Side-chain replacements in an antibody Fv modelled against a translation initiation factor IF-2 N-terminal domain-containing protein

The target was a translation initiation factor IF-2 N-terminal domain-containing protein from candidate phyla bacteria, possibly a single domain of it.

Target sequence: MAISIEKISKELEIPEDQLIKYGLKAFLEKELILTKEDISILQERYRVKEIKELEEKIKKKEIPSHPAWEDLIQWENILKQKNKLDSLLGTLV

Starting Fv, numbered sequentially along the heavy (H:) and light (L:) chains: VH: QVQLQQSGPELVKPGASVKMSCKASGYLFRYYPMGWVKQRTGQGLEWIGEIKVLYGNKYYNEKFKDKATLTADKSSNTAYMQLSSLTSEDSAVYFCARAGASGDVGFLYWGQGTTVTVSS VL: DIELTQSPASLSASVGETVTITCRASGNIDNSLAWYQQKQGKSPQLLVYKASTLMDGVPSRFSGSGSGTQYSLKINSLQPEDFGSYYCQHISKNGLVTFGGGTKLEIK

Computed backbone of the complex, before any changes:
């Protein structure tokens, strides 16, 4: 399917540069929401507020190390992704 | 608990295409690559490729680049593999396998396999 | 591209014996090697990664070793459940995956 920024711009009466800005902002905002929801899933799964609390539960053997160590690694990666998305959103003005 | 549930067996004719599924549960689907592995009867394992589910980046074994197409649907936690232009050489069991969180762990979890039989 | 050559292709052994399966890489793989067990009609299961790190729940009679281009999986005191096929695997830094040809371990 071919999508034309020009066609959408004409039909919705939105300047092309503004359409691009809206699209980029919407994408980044959606990704940020999904990232926060994934953090919430990990928080609920392990009954913790922050990533350091998960690490401590694993070290104290309060929970099995697998799959929890994998989720700890992924939580770190999710936080890095969140910071990237926040930074990119901050540059869209 | 991590589970990978694959679609059922396929009996198909030469020249056709088939699309199989691998439904994941028990983990954050979009943050783990999904690999695919072929095994013909009595033969070894062949890596087909992987999809990094997060944004859809795909990496193929060159042997399968024109044969296999990998996709994923994040909303249904399902990875897909389509095989095109089927021949008798494509008759095999196909596994999905979840890669580890770090790149040096290998395939921690495997689906039960989807058998594809290509017959004339 | 790295090639992996497993030997032997098949091996017969009795319960209680110790066996060693080898995997030779065509170039240095810097311990980026995994071992899998596959029982007849089942999916593979990861036993060892990074050449020598045993997965949780894998019996201590299994051990991986090696460096550079030469790697081994050793199984001490074979049990009935250990018979099946074994595969080595390399994952390159580019994410490319290569399997060895496999070793079928049969009861004598």
């Amino acid at each position: 399917m071919a999508i034309s920024i020009e066609k959408i711009s004409k039909e919705l009466e939105i300047p092309e540069d503004q359409l691009i800005k809206y699209g980029l902002k919407a994408f980044l905002e959606k990704e940020l929401i999904l990232t926060k929801e994934d953090i919430s899933i990990l928080q609920e799964r392990y009954r913790v507020k922050e990533i350091k609390e998960l690490e401590e539960k694993i070290k104290k053997k309060e929970i099995p190390s697998h799959p929890a160590w994998e989720d700890l690694i992924q939580w770190e990666n999710i936080l890095k992704q969140k910071n990237k998305l926040d930074s990119l959103l901050g540059t869209l003005v | 608990q991590v589970q990978l549930q694959q679609s059922g067996p396929e009996l198909v004719k030469p020249g056709a295409s088939v699309k199989m599924s691998c439904k994941a549960s028990g983990y954050l689907f979009r943050y783990y690559p999904m690999g695919w592995v072929k095994q013909r009867t009595g033969q070894g394992l062949e890596w087909i490729g992987e999809i990094k589910v997060l944004y859809g980046n795909k990496y193929y074994n060159e042997k399968f680049k024109d044969k296999a197409t990998l996709t994923a649907d994040k909303s249904s936690n399902t990875a897909y593999m389509q095989l095109s232009s089927l021949t008798s050489e494509d008759s095999a069991v196909y596994f999905c396998a979840r890669a580890g969180a770090s790149g040096d762990v290998g395939f921690l979890y495997w689906g039960q396999g989807t058998t594809v039989t290509v017959s004339s | 591209d790295i090639e992996l050559t497993q030997s032997p292709a098949s091996l017969s052994a009795s319960v209680g014996e110790t066996v060693t399966i080898t995997c030779r890489a065509s170039g240095n793989i810097d311990n980026s090697l995994a071992w899998y067990q596959q029982k007849q009609g089942k999916s593979p299961q990861l036993l060892v990664y990074k050449a020598s790190t045993l997965m949780d729940g894998v019996p201590s009679r299994f051990s991986g070793s090696g460096s550079g281009t030469q790697y081994s999986l050793k199984i001490n005191s074979l049990q009935p459940e250990d018979f099946g096929s074994y595969y080595c695997q390399h994952i390159s830094k580019n994410g490319l995956v290569t399997f060895g040809g496999g070793t079928k371990l049969e009861i004598k």

All structures and changes in binding were computed, and none was measured in the laboratory.

The first mutant changed H:tyrosine 55 to tryptophan in CDR-H2. The tyrosine had packed against target Phe27 and Glu31 and formed hydrogen bonds with Glu31 and Gln81. The replacement was predicted to be advantageous, and this mutant became the parent. Tryptophan kept the packing but not the hydrogen bonds, while H:Tyr31 and H:Tyr32 lost packing against target Gln74 and Glu70, respectively. A broader ring against this helix probably outweighed those losses.

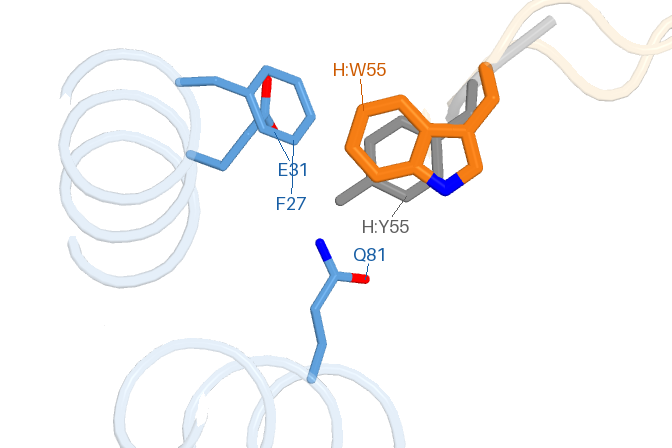
H:Tyrosine 55 to tryptophan with target Phe27, Glu31 and Gln81, showing the old side chain in gray, the new one in orange and target residues in blue. These views use one predicted model apiece and draw its polar contacts as dashes; the text follows the consensus of the predictions, so the two can differ.

In CDR-L3, L:glycine 95 to histidine altered a residue with no persistent target contact. The replacement was predicted to be tolerated, without gain, and the parent was retained. Histidine also stayed clear of the target, which likely explained the indifference.

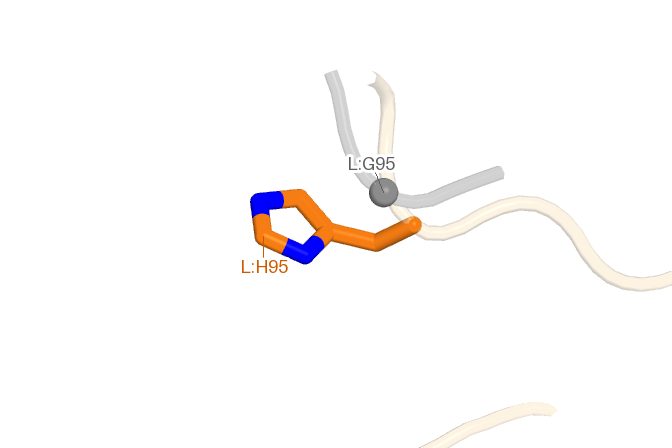
L:Glycine 95 to histidine, with no target residue close enough to be drawn.

The replacement of H:alanine 101 to arginine lay in CDR-H3, where the alanine rested against target Glu70 and Ile73 and its backbone hydrogen-bonded to Glu70. This was predicted to be severely damaging, and the mutant was discarded. No reliable binding arrangement emerged. Although arginine could in principle pair with glutamate, a backbone held so close to the helix probably left no room for it.

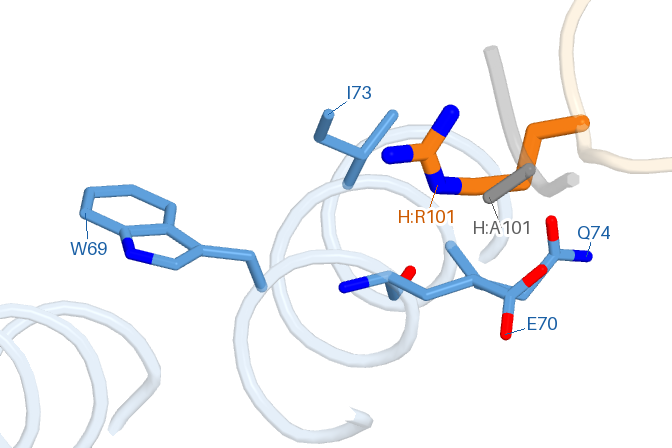
H:Alanine 101 to arginine with target Trp69, Glu70, Ile73 and Gln74.

Another mutant changed H:tryptophan 55 to lysine, removing the ring that lay against target Phe27 and Glu31. Modelling indicated a damaging effect, so tryptophan stayed. Lysine made no lasting contact, even with Glu31, although H:Tyr31 and H:Tyr32 recovered their earlier packing. The site appeared to reward aromatic surface more than complementary charge.

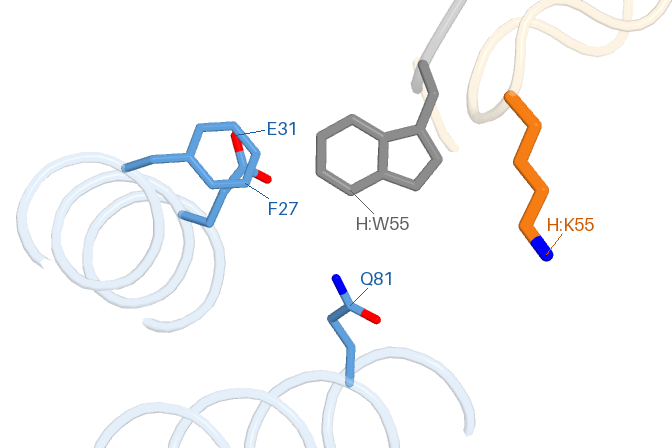
H:Tryptophan 55 to lysine with target Phe27, Glu31 and Gln81.

In CDR-H1, H:leucine 28 to tyrosine replaced a side chain nestled against target Asp38, Ile41 and Leu42. The prediction was severely damaging, and leucine was kept. The complex could not be modelled with confidence, possibly because the long, rigid tyrosine did not fit a helical patch that suited a branched aliphatic group.

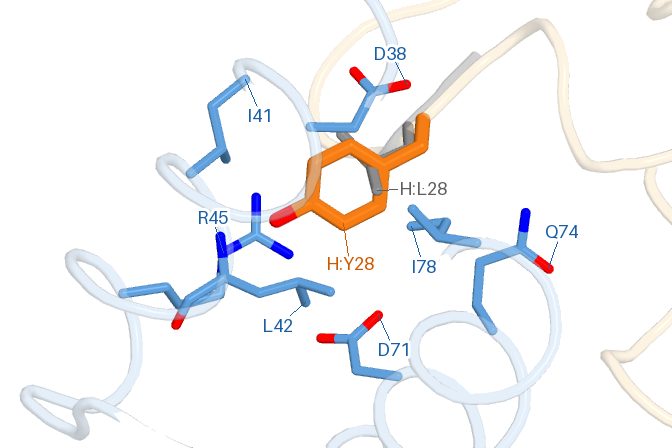
H:Leucine 28 to tyrosine with target Asp38, Ile41, Leu42, Arg45, Asp71, Gln74 and Ile78.

The CDR-H2 replacement of H:leucine 54 to valine shortened a residue that only grazed target Gln81. It was predicted to be damaging and was not adopted. Valine had no persistent target contact. So marginal a loss hardly explained the result, and leucine may also have helped to shape the loop carrying H:Trp55.

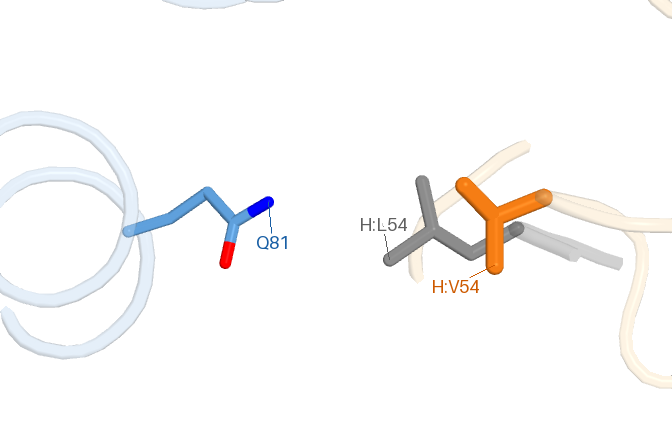
H:Leucine 54 to valine with target Gln81.

Changing H:tyrosine 32 to phenylalanine removed the hydroxyl from a CDR-H1 ring that packed against target Gln74. A damaging effect was predicted, leaving the parent unchanged. Phenylalanine made the same contact, so packing did not account for the difference. The hydroxyl may have suited the polar surroundings near target Glu70 and Asp71.

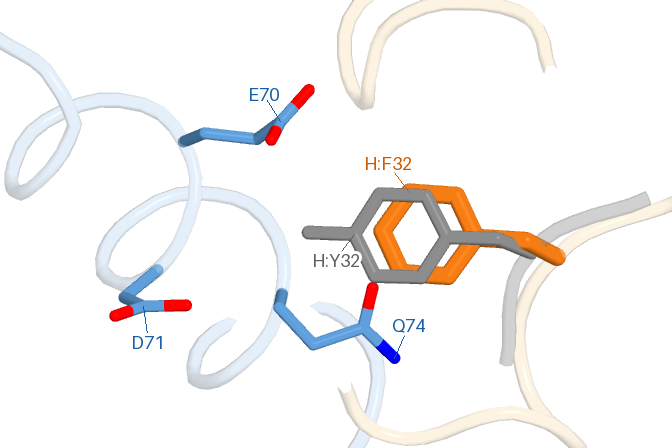
H:Tyrosine 32 to phenylalanine with target Glu70, Asp71 and Gln74.

In CDR-H3, H:tyrosine 109 to arginine replaced a hydrogen-bonding partner of His66, in a target loop. The mutant was set aside after the replacement was predicted to be severely damaging. Arginine did not engage the target. H:Tyr31 gained packing against target Gln74, and H:Tyr32 packed against Glu70 and hydrogen-bonded to Asp71, but these gains apparently could not offset the missing tyrosine.

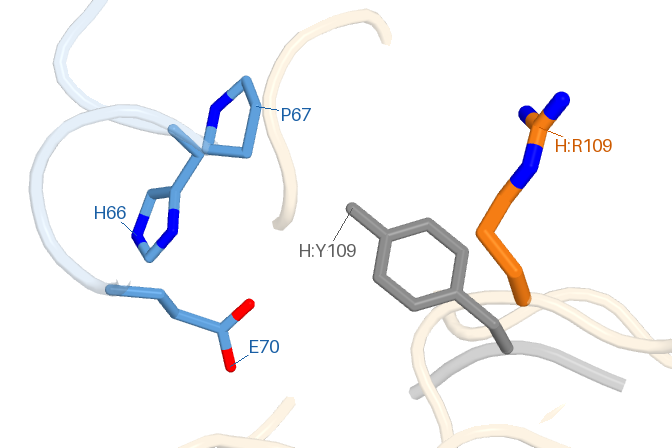
H:Tyrosine 109 to arginine with target His66, Pro67 and Glu70.

The replacement of H:arginine 98 to lysine preserved the charge of a CDR-H3 residue that formed a salt bridge with target Glu70. It was predicted to be severely damaging, and arginine was retained. The mutant yielded no dependable model of the complex. Positive charge alone seemed insufficient, with the reach and planar hydrogen-bonding geometry of the guanidinium group probably needed as well.

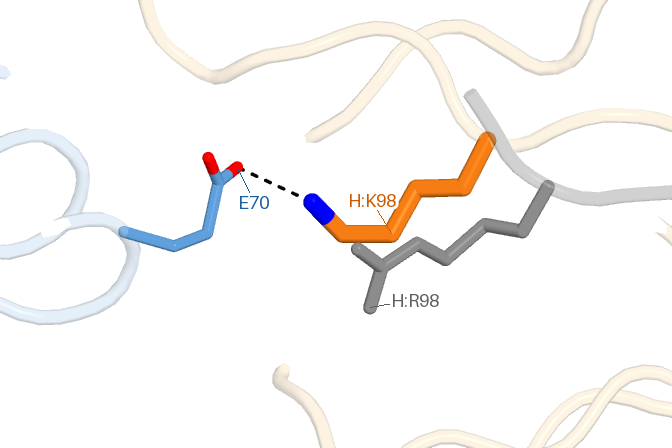
H:Arginine 98 to lysine with target Glu70.

In CDR-H1, H:proline 33 to isoleucine concerned a residue without stable target contact. The prediction was advantageous, and this mutant, which also carried H:Trp55, became the parent. Isoleucine likewise made no lasting contact, so any benefit was presumably indirect. Relieving the backbone constraint of proline, or improving packing within the Fv, may have better positioned the preceding residues.

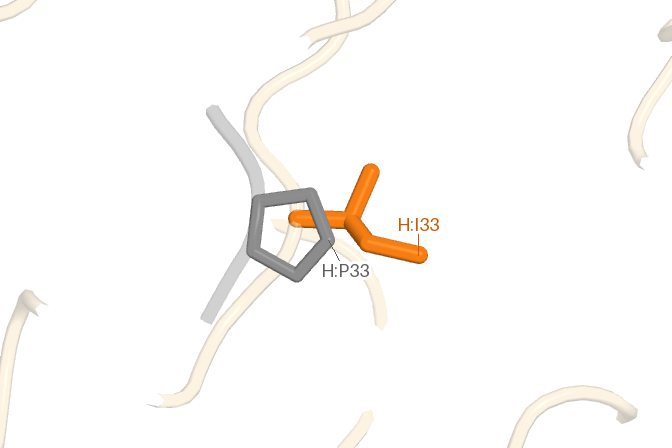
H:Proline 33 to isoleucine, with no target residue close enough to be drawn.

On this parent, H:leucine 28 to phenylalanine placed a nonpolar ring where leucine had met target Asp38, Ile41 and Leu42. The effect was computed to be severely damaging, and leucine remained. Phenylalanine touched the same residues, but the backbone hydrogen bond from H:Tyr31 to target Gln74 and the packing of H:Ala101 against Gln74 disappeared. H:Tyr31 and H:Tyr32 gained packing against Gln74 and Glu70, respectively. Together with the tyrosine mutant, this suggested that aromatic bulk at position 28 displaced the surrounding interface.

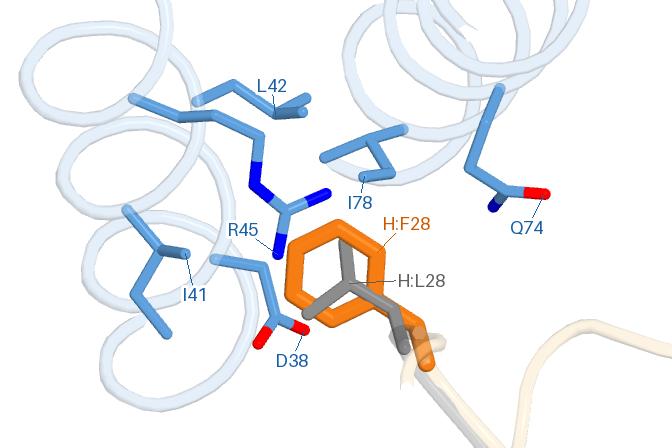
H:Leucine 28 to phenylalanine with target Asp38, Ile41, Leu42, Arg45, Gln74 and Ile78.

Changing H:tyrosine 32 to serine kept a hydroxyl but removed the ring that lay against target Gln74. Predicted to be severely damaging, the replacement was dropped. Serine scarcely reached Gln74, and H:Ala101 lost its packing against target Glu70. New contacts arose from H:Tyr31 to target Thr35, H:Leu108 to Glu70 and L:Asp56 to His66, suggesting a shifted interface. Given the phenylalanine result, both the ring and its hydroxyl probably mattered.

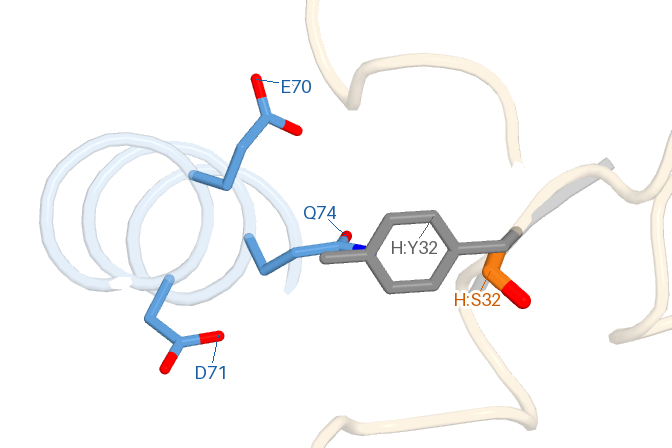
H:Tyrosine 32 to serine with target Glu70, Asp71 and Gln74.

The replacement of H:tyrosine 109 to arginine was also made in the H:Ile33 parent, where tyrosine still hydrogen-bonded to target His66. Here it was predicted to be damaging, though less so than before, and it was not kept. Arginine again made no persistent contact, and loss of the link to His66 was a likely cause.

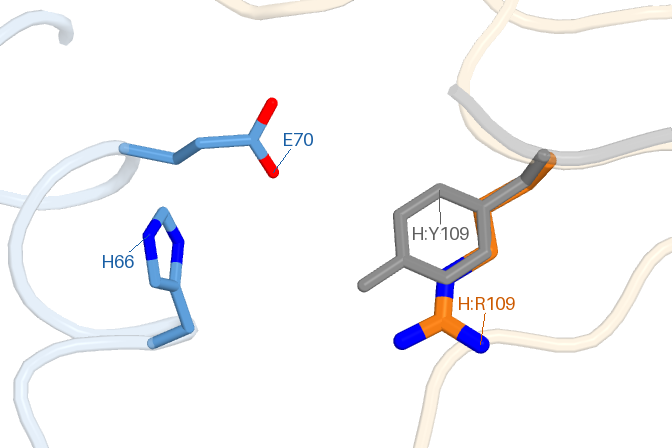
H:Tyrosine 109 to arginine in the H:Ile33 parent, with target His66 and Glu70.

A further mutant changed H:tyrosine 109 to serine, giving the partner of target His66 a much shorter hydroxyl-bearing side chain. The parent was retained, as the predicted effect was damaging. Serine did not contact the target, although L:Asp56 gained packing against His66. Since neither arginine nor serine substituted for tyrosine, the ring may have served to hold a hydroxyl within reach or to support CDR-H3.

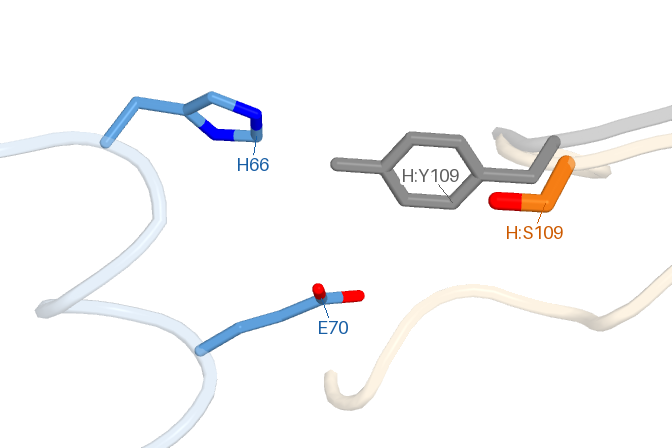
H:Tyrosine 109 to serine with target His66 and Glu70.

In CDR-H3, H:serine 102 to alanine altered a residue that lightly brushed target Ile73. The replacement was predicted to be tolerated but offered no advantage, so serine stayed. Alanine made the same faint contact, implying that the hydroxyl contributed little.

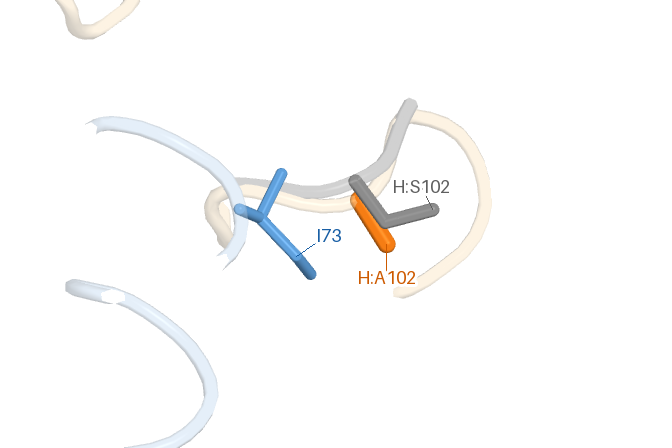
H:Serine 102 to alanine with target Ile73.

The replacement of H:tyrosine 31 to tryptophan lay in CDR-H1. The tyrosine had packed against target Asp38 and Ile78, with a hydrogen bond to Asp38 and a backbone hydrogen bond to Gln74. An advantageous effect was predicted, and the replacement was carried forward. Tryptophan preserved the hydrogen bonds and the Ile78 contact, and exchanged packing against Asp38 for packing against Gln74, Asn77 and Gln81. The indole probably succeeded by covering more helical surface while still offering a hydrogen-bond donor.

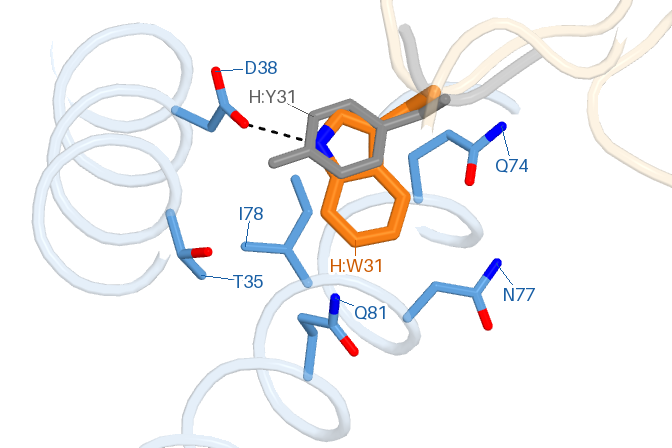
H:Tyrosine 31 to tryptophan with target Thr35, Asp38, Gln74, Asn77, Ile78 and Gln81.

The best design overall combined H:Trp31, H:Ile33 and H:Trp55 with an unchanged light chain. Its interface was modelled with confidence, and it was predicted to be strongly advantageous relative to the starting Fv.

Final Fv: VH: QVQLQQSGPELVKPGASVKMSCKASGYLFRWYIMGWVKQRTGQGLEWIGEIKVLWGNKYYNEKFKDKATLTADKSSNTAYMQLSSLTSEDSAVYFCARAGASGDVGFLYWGQGTTVTVSS VL: DIELTQSPASLSASVGETVTITCRASGNIDNSLAWYQQKQGKSPQLLVYKASTLMDGVPSRFSGSGSGTQYSLKINSLQPEDFGSYYCQHISKNGLVTFGGGTKLEIK

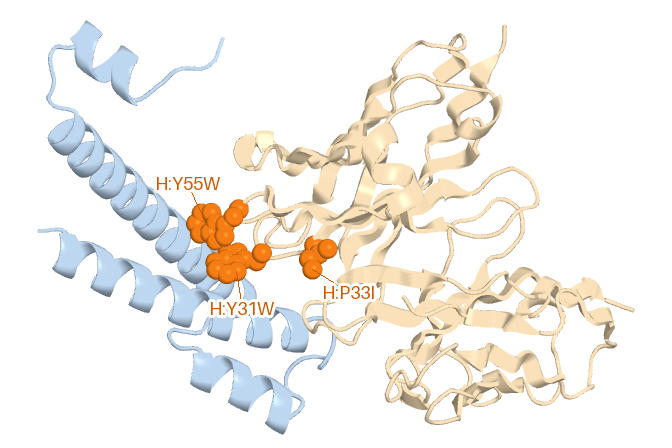
The final complex, with the target in pale blue, the binder in pale orange and side chains differing from the start as orange spheres.

Overall, the predictions favored heavy-chain recognition of a helical, partly acidic surface. Broad aromatic side chains were preferred at H:55, against target Phe27 and Glu31, and at H:31, where tryptophan lay along Gln74, Asn77, Ile78 and Gln81 while hydrogen-bonding to Asp38. The patch around target Ile41 and Leu42 favored leucine at H:28, and Gln74 favored a complete tyrosine at H:32. Target Glu70 was best served by arginine at H:98 and the small alanine at H:101. H:Arg30, which was never varied, formed salt bridges with target Glu31 and Asp38 and packed against Leu34. Isoleucine at H:33, leucine at H:54 and tyrosine at H:109 were also preferred, although none was among the principal contacts of the final model.

The predictions argued against aromatic rings at H:28, bulk at H:101, lysine at H:98 and trimming the side chains at H:32, H:54 or H:109. They also disfavored adding positive charge merely because acidic residues lay nearby, since every introduced lysine or arginine was predicted to be damaging.